# Substitutions in a nanobody designed against integrin beta-4

Target, integrin beta-4: GSSGSSGSHDSRLTAGVPDTPTRLVFSALGPTSLRVSWQEPRCERPLQGYSVEYQLLNGGELHRLNIPNPAQTSVVVEDLLPNHSYVFRVRAQSQEGWGREREGVITIESQVSGPSSG

Starting nanobody, numbered sequentially along the chain: QVQLQESGGGLVQAGGSLKLSCTASGLISSIAIMGWFRQIARKKREFVASINFRNGIINYLDSVKGRFIISRDDAKNTLYLQMNSLKPEDTAVYYCAAYAARRIGGGYEPEAYWGQGTQVTVSS

Predicted structure:
Amino acid sequence: GSSGSSGSHDSRLTAGVPDTPTRLVFSALGPTSLRVSWQEPRCERPLQGYSVEYQLLNGGELHRLNIPNPAQTSVVVEDLLPNHSYVFRVRAQSQEGWGREREGVITIESQVSGPSSG
Amino acid sequence: QVQLQESGGGLVQAGGSLKLSCTASGLISSIAIMGWFRQIARKKREFVASINFRNGIINYLDSVKGRFIISRDDAKNTLYLQMNSLKPEDTAVYYCAAYAARRIGGGYEPEAYWGQGTQVTVSS
Repeated sequence: GSSGSSGSHDSRLTAGVPDTPTRLVFSALGPTSLRVSWQEPRCERPLQGYSVEYQLLNGGELHRLNIPNPAQTSVVVEDLLPNHSYVFRVRAQSQEGWGREREGVITIESQVSGPSSG
Repeated sequence: QVQLQESGGGLVQAGGSLKLSCTASGLISSIAIMGWFRQIARKKREFVASINFRNGIINYLDSVKGRFIISRDDAKNTLYLQMNSLKPEDTAVYYCAAYAARRIGGGYEPEAYWGQGTQVTVSS
């Protein structure tokens, strides 16, 4: 009826962004290489992909990896400095926007001292 | 699993000093990094200082370097932030953070723990 056609609900305008990814897991693949994995978050709309951002914990250059395949829930990150702390932030996207990020901090510890590493 | 209790905040005149404390309790053996962050109204939380417990590396925000000193007392499970030569722009809620990494399957899951925050106000 005509009385039912007015306005959109707030839930439709704000709903459909993904939940925060869960179960962020880091697996060291080597002294400079890390696999970052997460669990697909709940979302009422189809997921479109993920963003993985990282930088040193104390700041510095922000790196972003765009993952346009929503079936992909892990990524390998290369060229990390061993014994340095990095913050990683993972968030998912739907057509309604970006969800809240999941943050984790990791250090890849190296037990080997080489002449070139100082 | 880890609880953090901050103390030491308050009101101080510019040029003054404060010492913040953060005592950790619970399953603290998994903590690899502790640090301090601050939040000024309407801004994102800002890194202030950290210490990596495994390699001893200490880092500071550039604008506090030389004025703030992070330290720890392992026997008391307490992290400190000595704040000297305070400026009005240091006014913020200061948070203690602890970063743990727990083994799970073939890797490990990070966990971050936060205190409730302590207000530092620097007046001119």

All structures and effects on binding here come from a structure prediction model and its assessment of the interface, not from measurement.

## 1. S50L

S50L, in the binder's CDR2, ranks worse than the starting design. Serine only grazes target L57, whereas leucine packs against it, but binder Y108 loses its contact with target I106. The larger side chain may gain local packing at the expense of the fit elsewhere, and S50 stays.

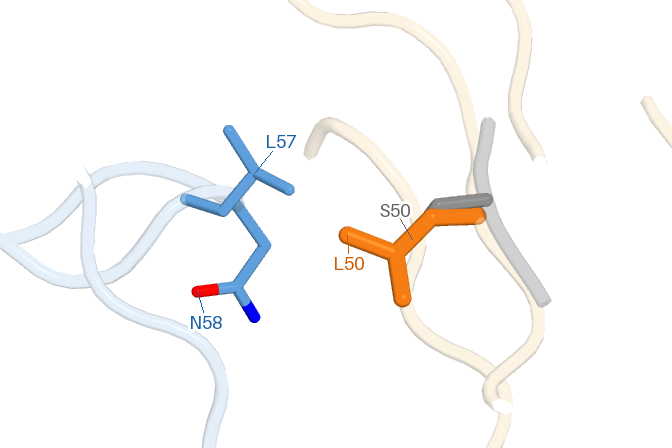
S50L beside target L57 and N58, with the old side chain gray, the new one orange and target residues blue. Throughout, dashed lines are the polar contacts of just the one model drawn; a bond that most other predictions lack is treated as absent in the text.

## 2. A101L

Predicted binding is stronger with A101L in CDR3. Alanine makes no consistent contact, while leucine reaches I106 on a target strand. Binder Y108 again gives up I106, but this time leucine covers that hydrophobic side chain, which plausibly explains the gain. This mutant becomes the best design so far.

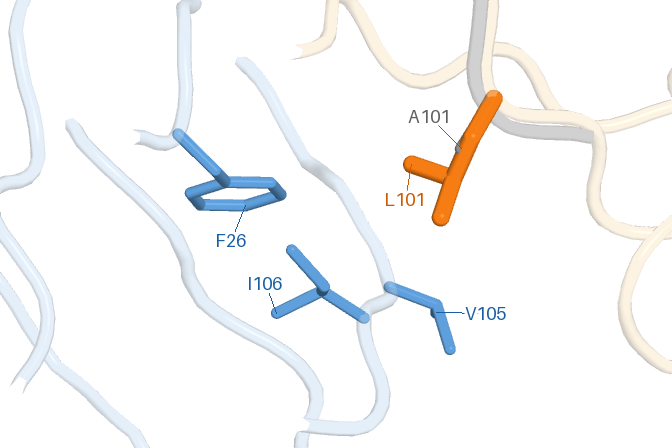
A101L with target F26, V105 and I106.

## 3. P110A/A112S

The CDR3 pair P110A/A112S is predicted to improve binding further. Binder P110 rests against target L24, F26 and G104. Alanine keeps the F26 packing and forms a main-chain hydrogen bond with L24, probably using the amide hydrogen that proline lacks. At binder position 112, where alanine had no steady partner, serine lies against target E103 and hydrogen-bonds to its backbone.

Salt bridges also appear from binder E109 to target R23 and from binder E111 to target R102, while binder N59 loses its packing against target N58. The credit cannot be divided between the substitutions, and both are carried forward with A101L.

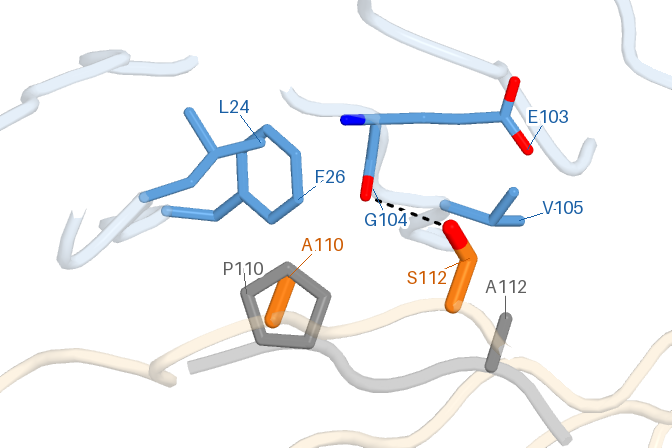
P110A/A112S with target L24, F26, E103, G104 and V105.

## 4. G106N

G106N ranks about level with the best design so far. Glycine and asparagine alike only brush target S27, so the added amide finds little to do at this CDR3 position. Binder S112 loses its packing against target E103 at no evident cost, and glycine is retained.

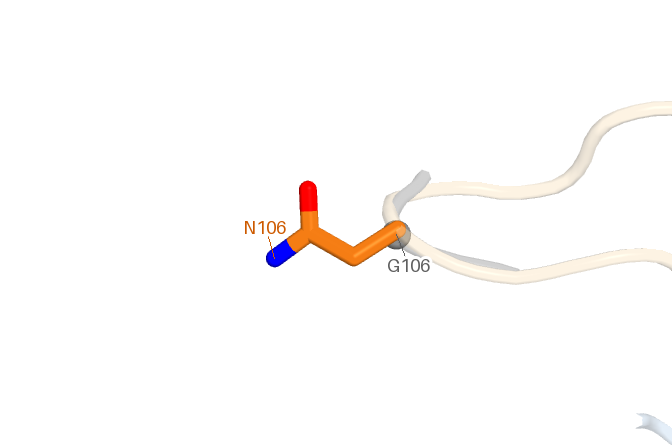
G106N, with no target residue near enough to be drawn.

## 5. Y108V

Predicted affinity is essentially unchanged by Y108V, which is not kept. This CDR3 residue bonds to target F26 backbone to backbone, an interaction that needs no aromatic ring. Valine preserves it and adds packing on F26, and the backbone of binder G106 gains a hydrogen bond to target S27, without a net benefit.

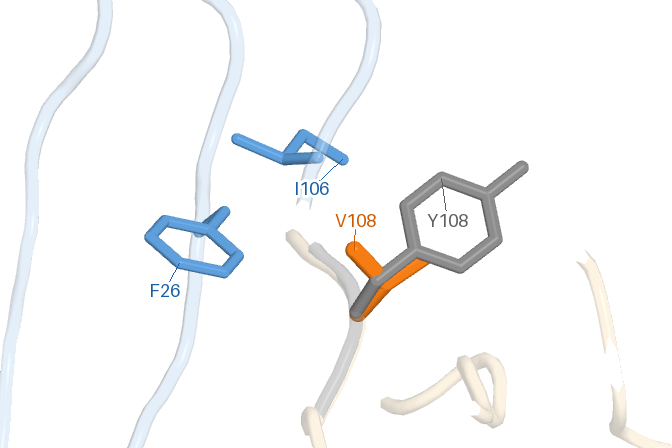
Y108V with target F26 and I106.

## 6. Y99F/L101S

With Y99F/L101S, predicted binding is weaker, and the pair is dropped. Phenylalanine at CDR3 position 99 sits against target L57 and V105 as tyrosine does, but serine at 101 hardly reaches target I106. Binder E111 loses its salt bridge to target R102, and binder S112 comes away from target E103. New contacts, including a hydrogen bond from binder N52 to target E109, do not compensate. Lost leucine packing is the likelier cause, though this mutant alone cannot establish that.

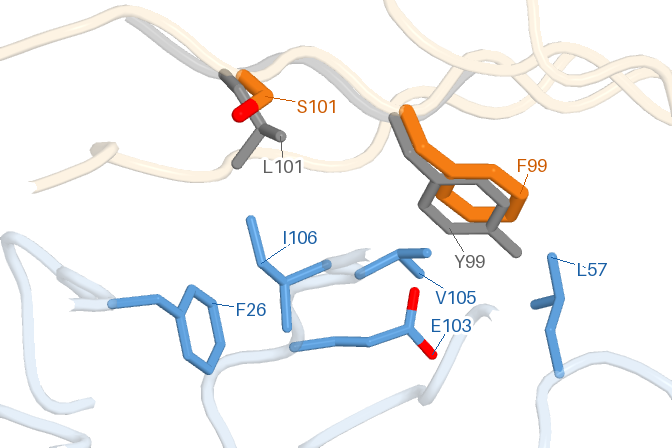
Y99F/L101S with target F26, L57, E103, V105 and I106.

## 7. I57L/I104V

I57L/I104V makes little difference to the ranking and is not adopted. In CDR2, either residue at 57 only skims target N83, and in CDR3 valine covers target V25 as isoleucine does. Binder E109 gains packing on V25 while binder N52 loses a hydrogen bond to target T107, changes that may be minor or may cancel.

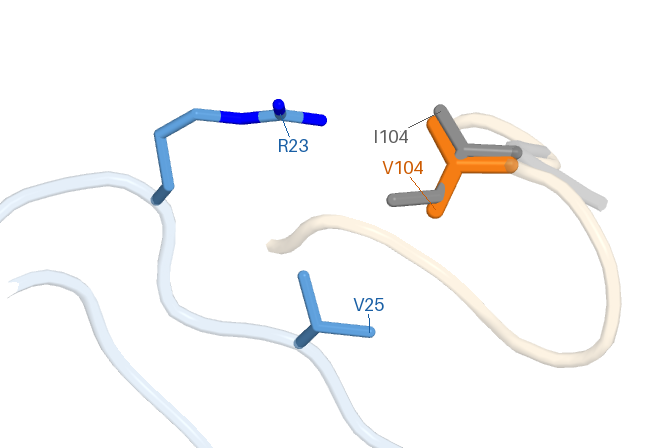
I104V with target R23 and V25.

## 8. S112Y

S112Y is predicted to impair binding. Tyrosine lies against target R102 and E103 but gives up serine's hydrogen bond to the E103 backbone. Binder Y99 gains a hydrogen bond to E103 and loses its packing on target L57. The bulky ring seems to disturb the local fit more than new contacts from binder R54 and N59 can repay, so serine stays.

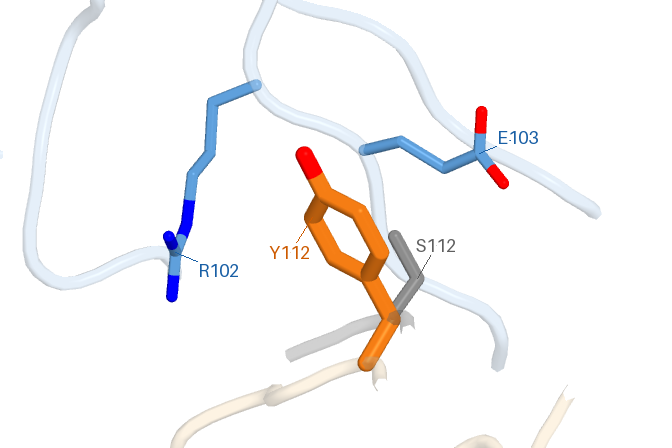
S112Y with target R102 and E103.

## 9. Y99F/A110G

By the model, Y99F/A110G is about as likely to bind as the best design so far, which stands. The ring at 99 still meets target L57 and V105. Glycine loses alanine's packing on target F26 but keeps the main-chain bond to target L24, suggesting that the backbone matters more here than the methyl group. New hydrogen bonds from binder S112 and W114 to target E103 may also offset the loss.

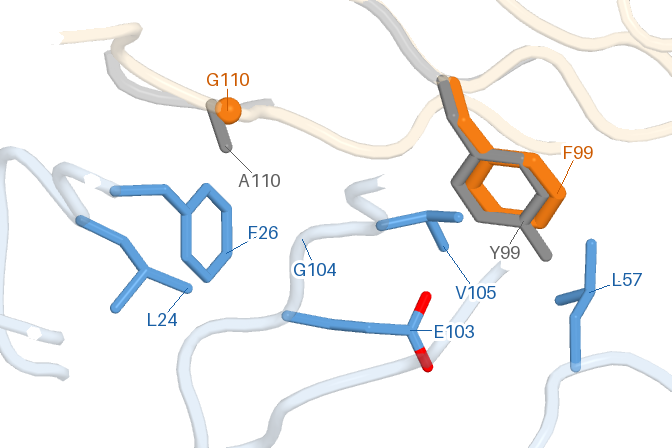
Y99F/A110G with target L24, F26, L57, E103, G104 and V105.

## 10. N59I/E111D

Predicted binding holds steady with N59I/E111D. Isoleucine in CDR2 packs against target N58, which asparagine only grazes, and the shorter aspartate in CDR3 still forms the salt bridge with target R102. Either acidic side chain appears able to serve at binder position 111. Neither substitution is carried forward.

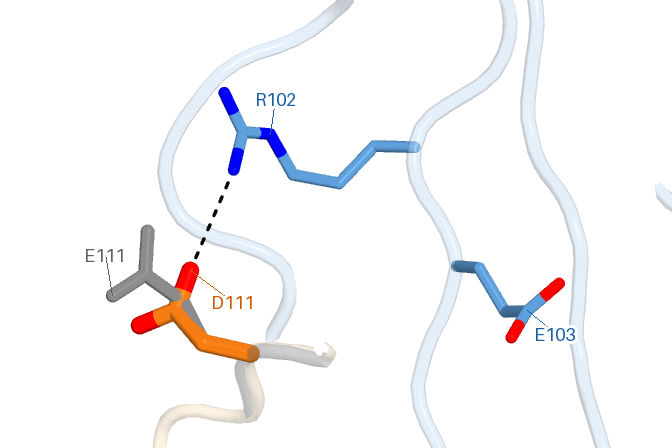
E111D with target R102 and E103.

## 11. L101Y/Y108L

Predicted affinity decreases with L101Y/Y108L, and the mutant is set aside. Leucine at 108 keeps the backbone bond to target F26. Tyrosine at 101 extends the packing from target I106 to V105 and hydrogen-bonds to the backbone of both.

However, the salt bridge from binder E111 to target R102 is lost, as is the packing of binder S112 on target E103, and the binder's own R102 approaches the like-charged target R23. Accommodating tyrosine may shift the loop unfavorably, although the two substitutions are not separated here.

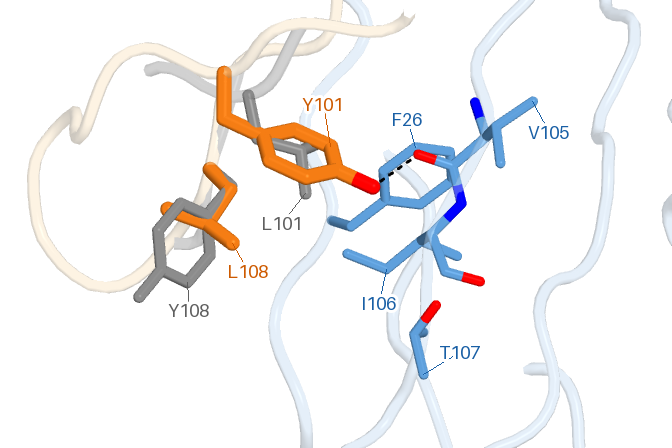
L101Y/Y108L with target F26, V105, I106 and T107.

## 12. I33H/Y108W

I33H/Y108W ranks about the same as the best design so far and is not kept. In CDR1, isoleucine touches the target only lightly, whereas histidine hydrogen-bonds to target S85 and T107 and packs against S85 and V105. Tryptophan preserves the backbone bond to target F26, and binder Y99 gains a hydrogen bond to target E103. The new polar contacts may do no more than repay the cost of displacing water.

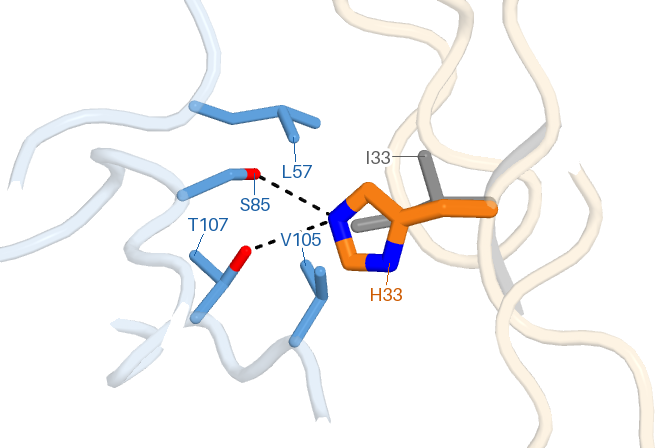
I33H with target L57, S85, V105 and T107.

## 13. Y99F/I104R

Y99F/I104R leaves predicted affinity roughly where it was. Phenylalanine keeps tyrosine's packing, while arginine trades isoleucine's contact with target V25 for one with target R23, despite their like charges. Binder E109 loses its salt bridge to R23 and packs on V25. The electrostatics look less favorable, so the contacts do not readily explain the tolerance. The pair is not retained.

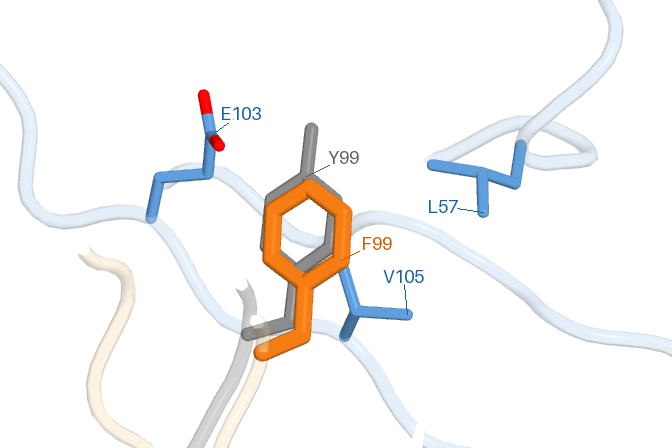
Y99F with target L57, E103 and V105.

## 14. Y99F

On its own, Y99F has no clear effect on predicted binding, and tyrosine stays. Both rings pack against target L57 and V105, so the hydroxyl appears dispensable. Elsewhere, binder R54 gains packing on target E109 and binder S112 loses it on target E103. This result points to L101S as the main liability in mutant 6.

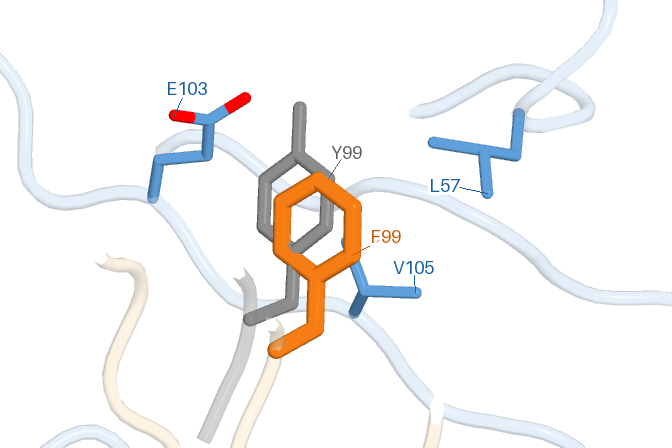
Y99F beside target L57, E103 and V105.

## 15. Y99L

Y99L ranks far worse and is discarded. Tyrosine spans target L57 and V105, but with leucine the model cannot place the nanobody reliably, so there are no new contacts to interpret. Since phenylalanine is tolerated, the position probably needs the reach and flat face of an aromatic ring as well as hydrophobicity.

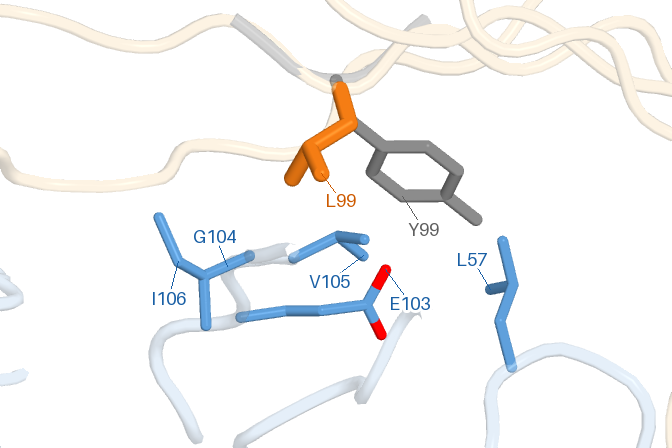
Y99L laid onto the earlier design's pose, with target L57, E103, G104, V105 and I106.

## 16. I104V

Predicted binding is much the same with I104V alone. Valine maintains the packing on target V25, which binder E109 now also contacts, and binder R54 meets target E109. Isoleucine's extra carbon seems to contribute little, in line with mutant 7, and the substitution is not adopted.

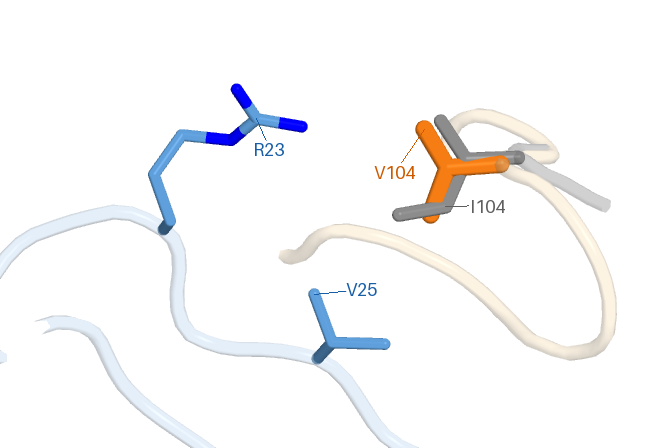
I104V beside target R23 and V25.

## What this target wants from a binder

The best design overall carries A101L/P110A/A112S. It ranks far better than the start, and its interface is predicted with confidence.

Final nanobody: QVQLQESGGGLVQAGGSLKLSCTASGLISSIAIMGWFRQIARKKREFVASINFRNGIINYLDSVKGRFIISRDDAKNTLYLQMNSLKPEDTAVYYCAAYALRRIGGGYEAESYWGQGTQVTVSS

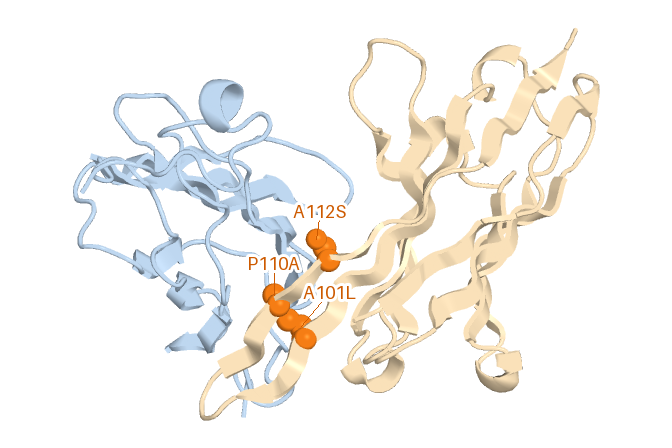
The final complex, with the target pale blue, the binder pale orange and the side chains of A101L/P110A/A112S as orange spheres.

The predictions favor an interface carried by CDR3, supported by framework F47 against target L57 and N58 and by CDR2 N52 bonding to target T107. The clearest preference is for tyrosine or phenylalanine at binder position 99, against target L57 and V105. At binder position 101, leucine fares best of the residues tried, covering target I106.

The main chain at binder positions 108 and 110 pairs with target F26 and L24, respectively. Side-chain identity seems to matter little at 108, while alanine or glycine at 110 permits a bond that is absent with proline. An acidic residue at binder position 111 suits target R102, and a small serine at 112 reaches the backbone of target E103. The salt bridge from binder E109 to target R23 looks less essential, and binder position 104 accepts varied side chains.

The predictions argue against leucine at binder positions 99 and 50, tyrosine at 112 and, less certainly, serine or tyrosine at 101. Extra contacts alone are a poor guide: the favored designs keep the aromatic packing, the backbone pairing and the salt bridge to target R102 together.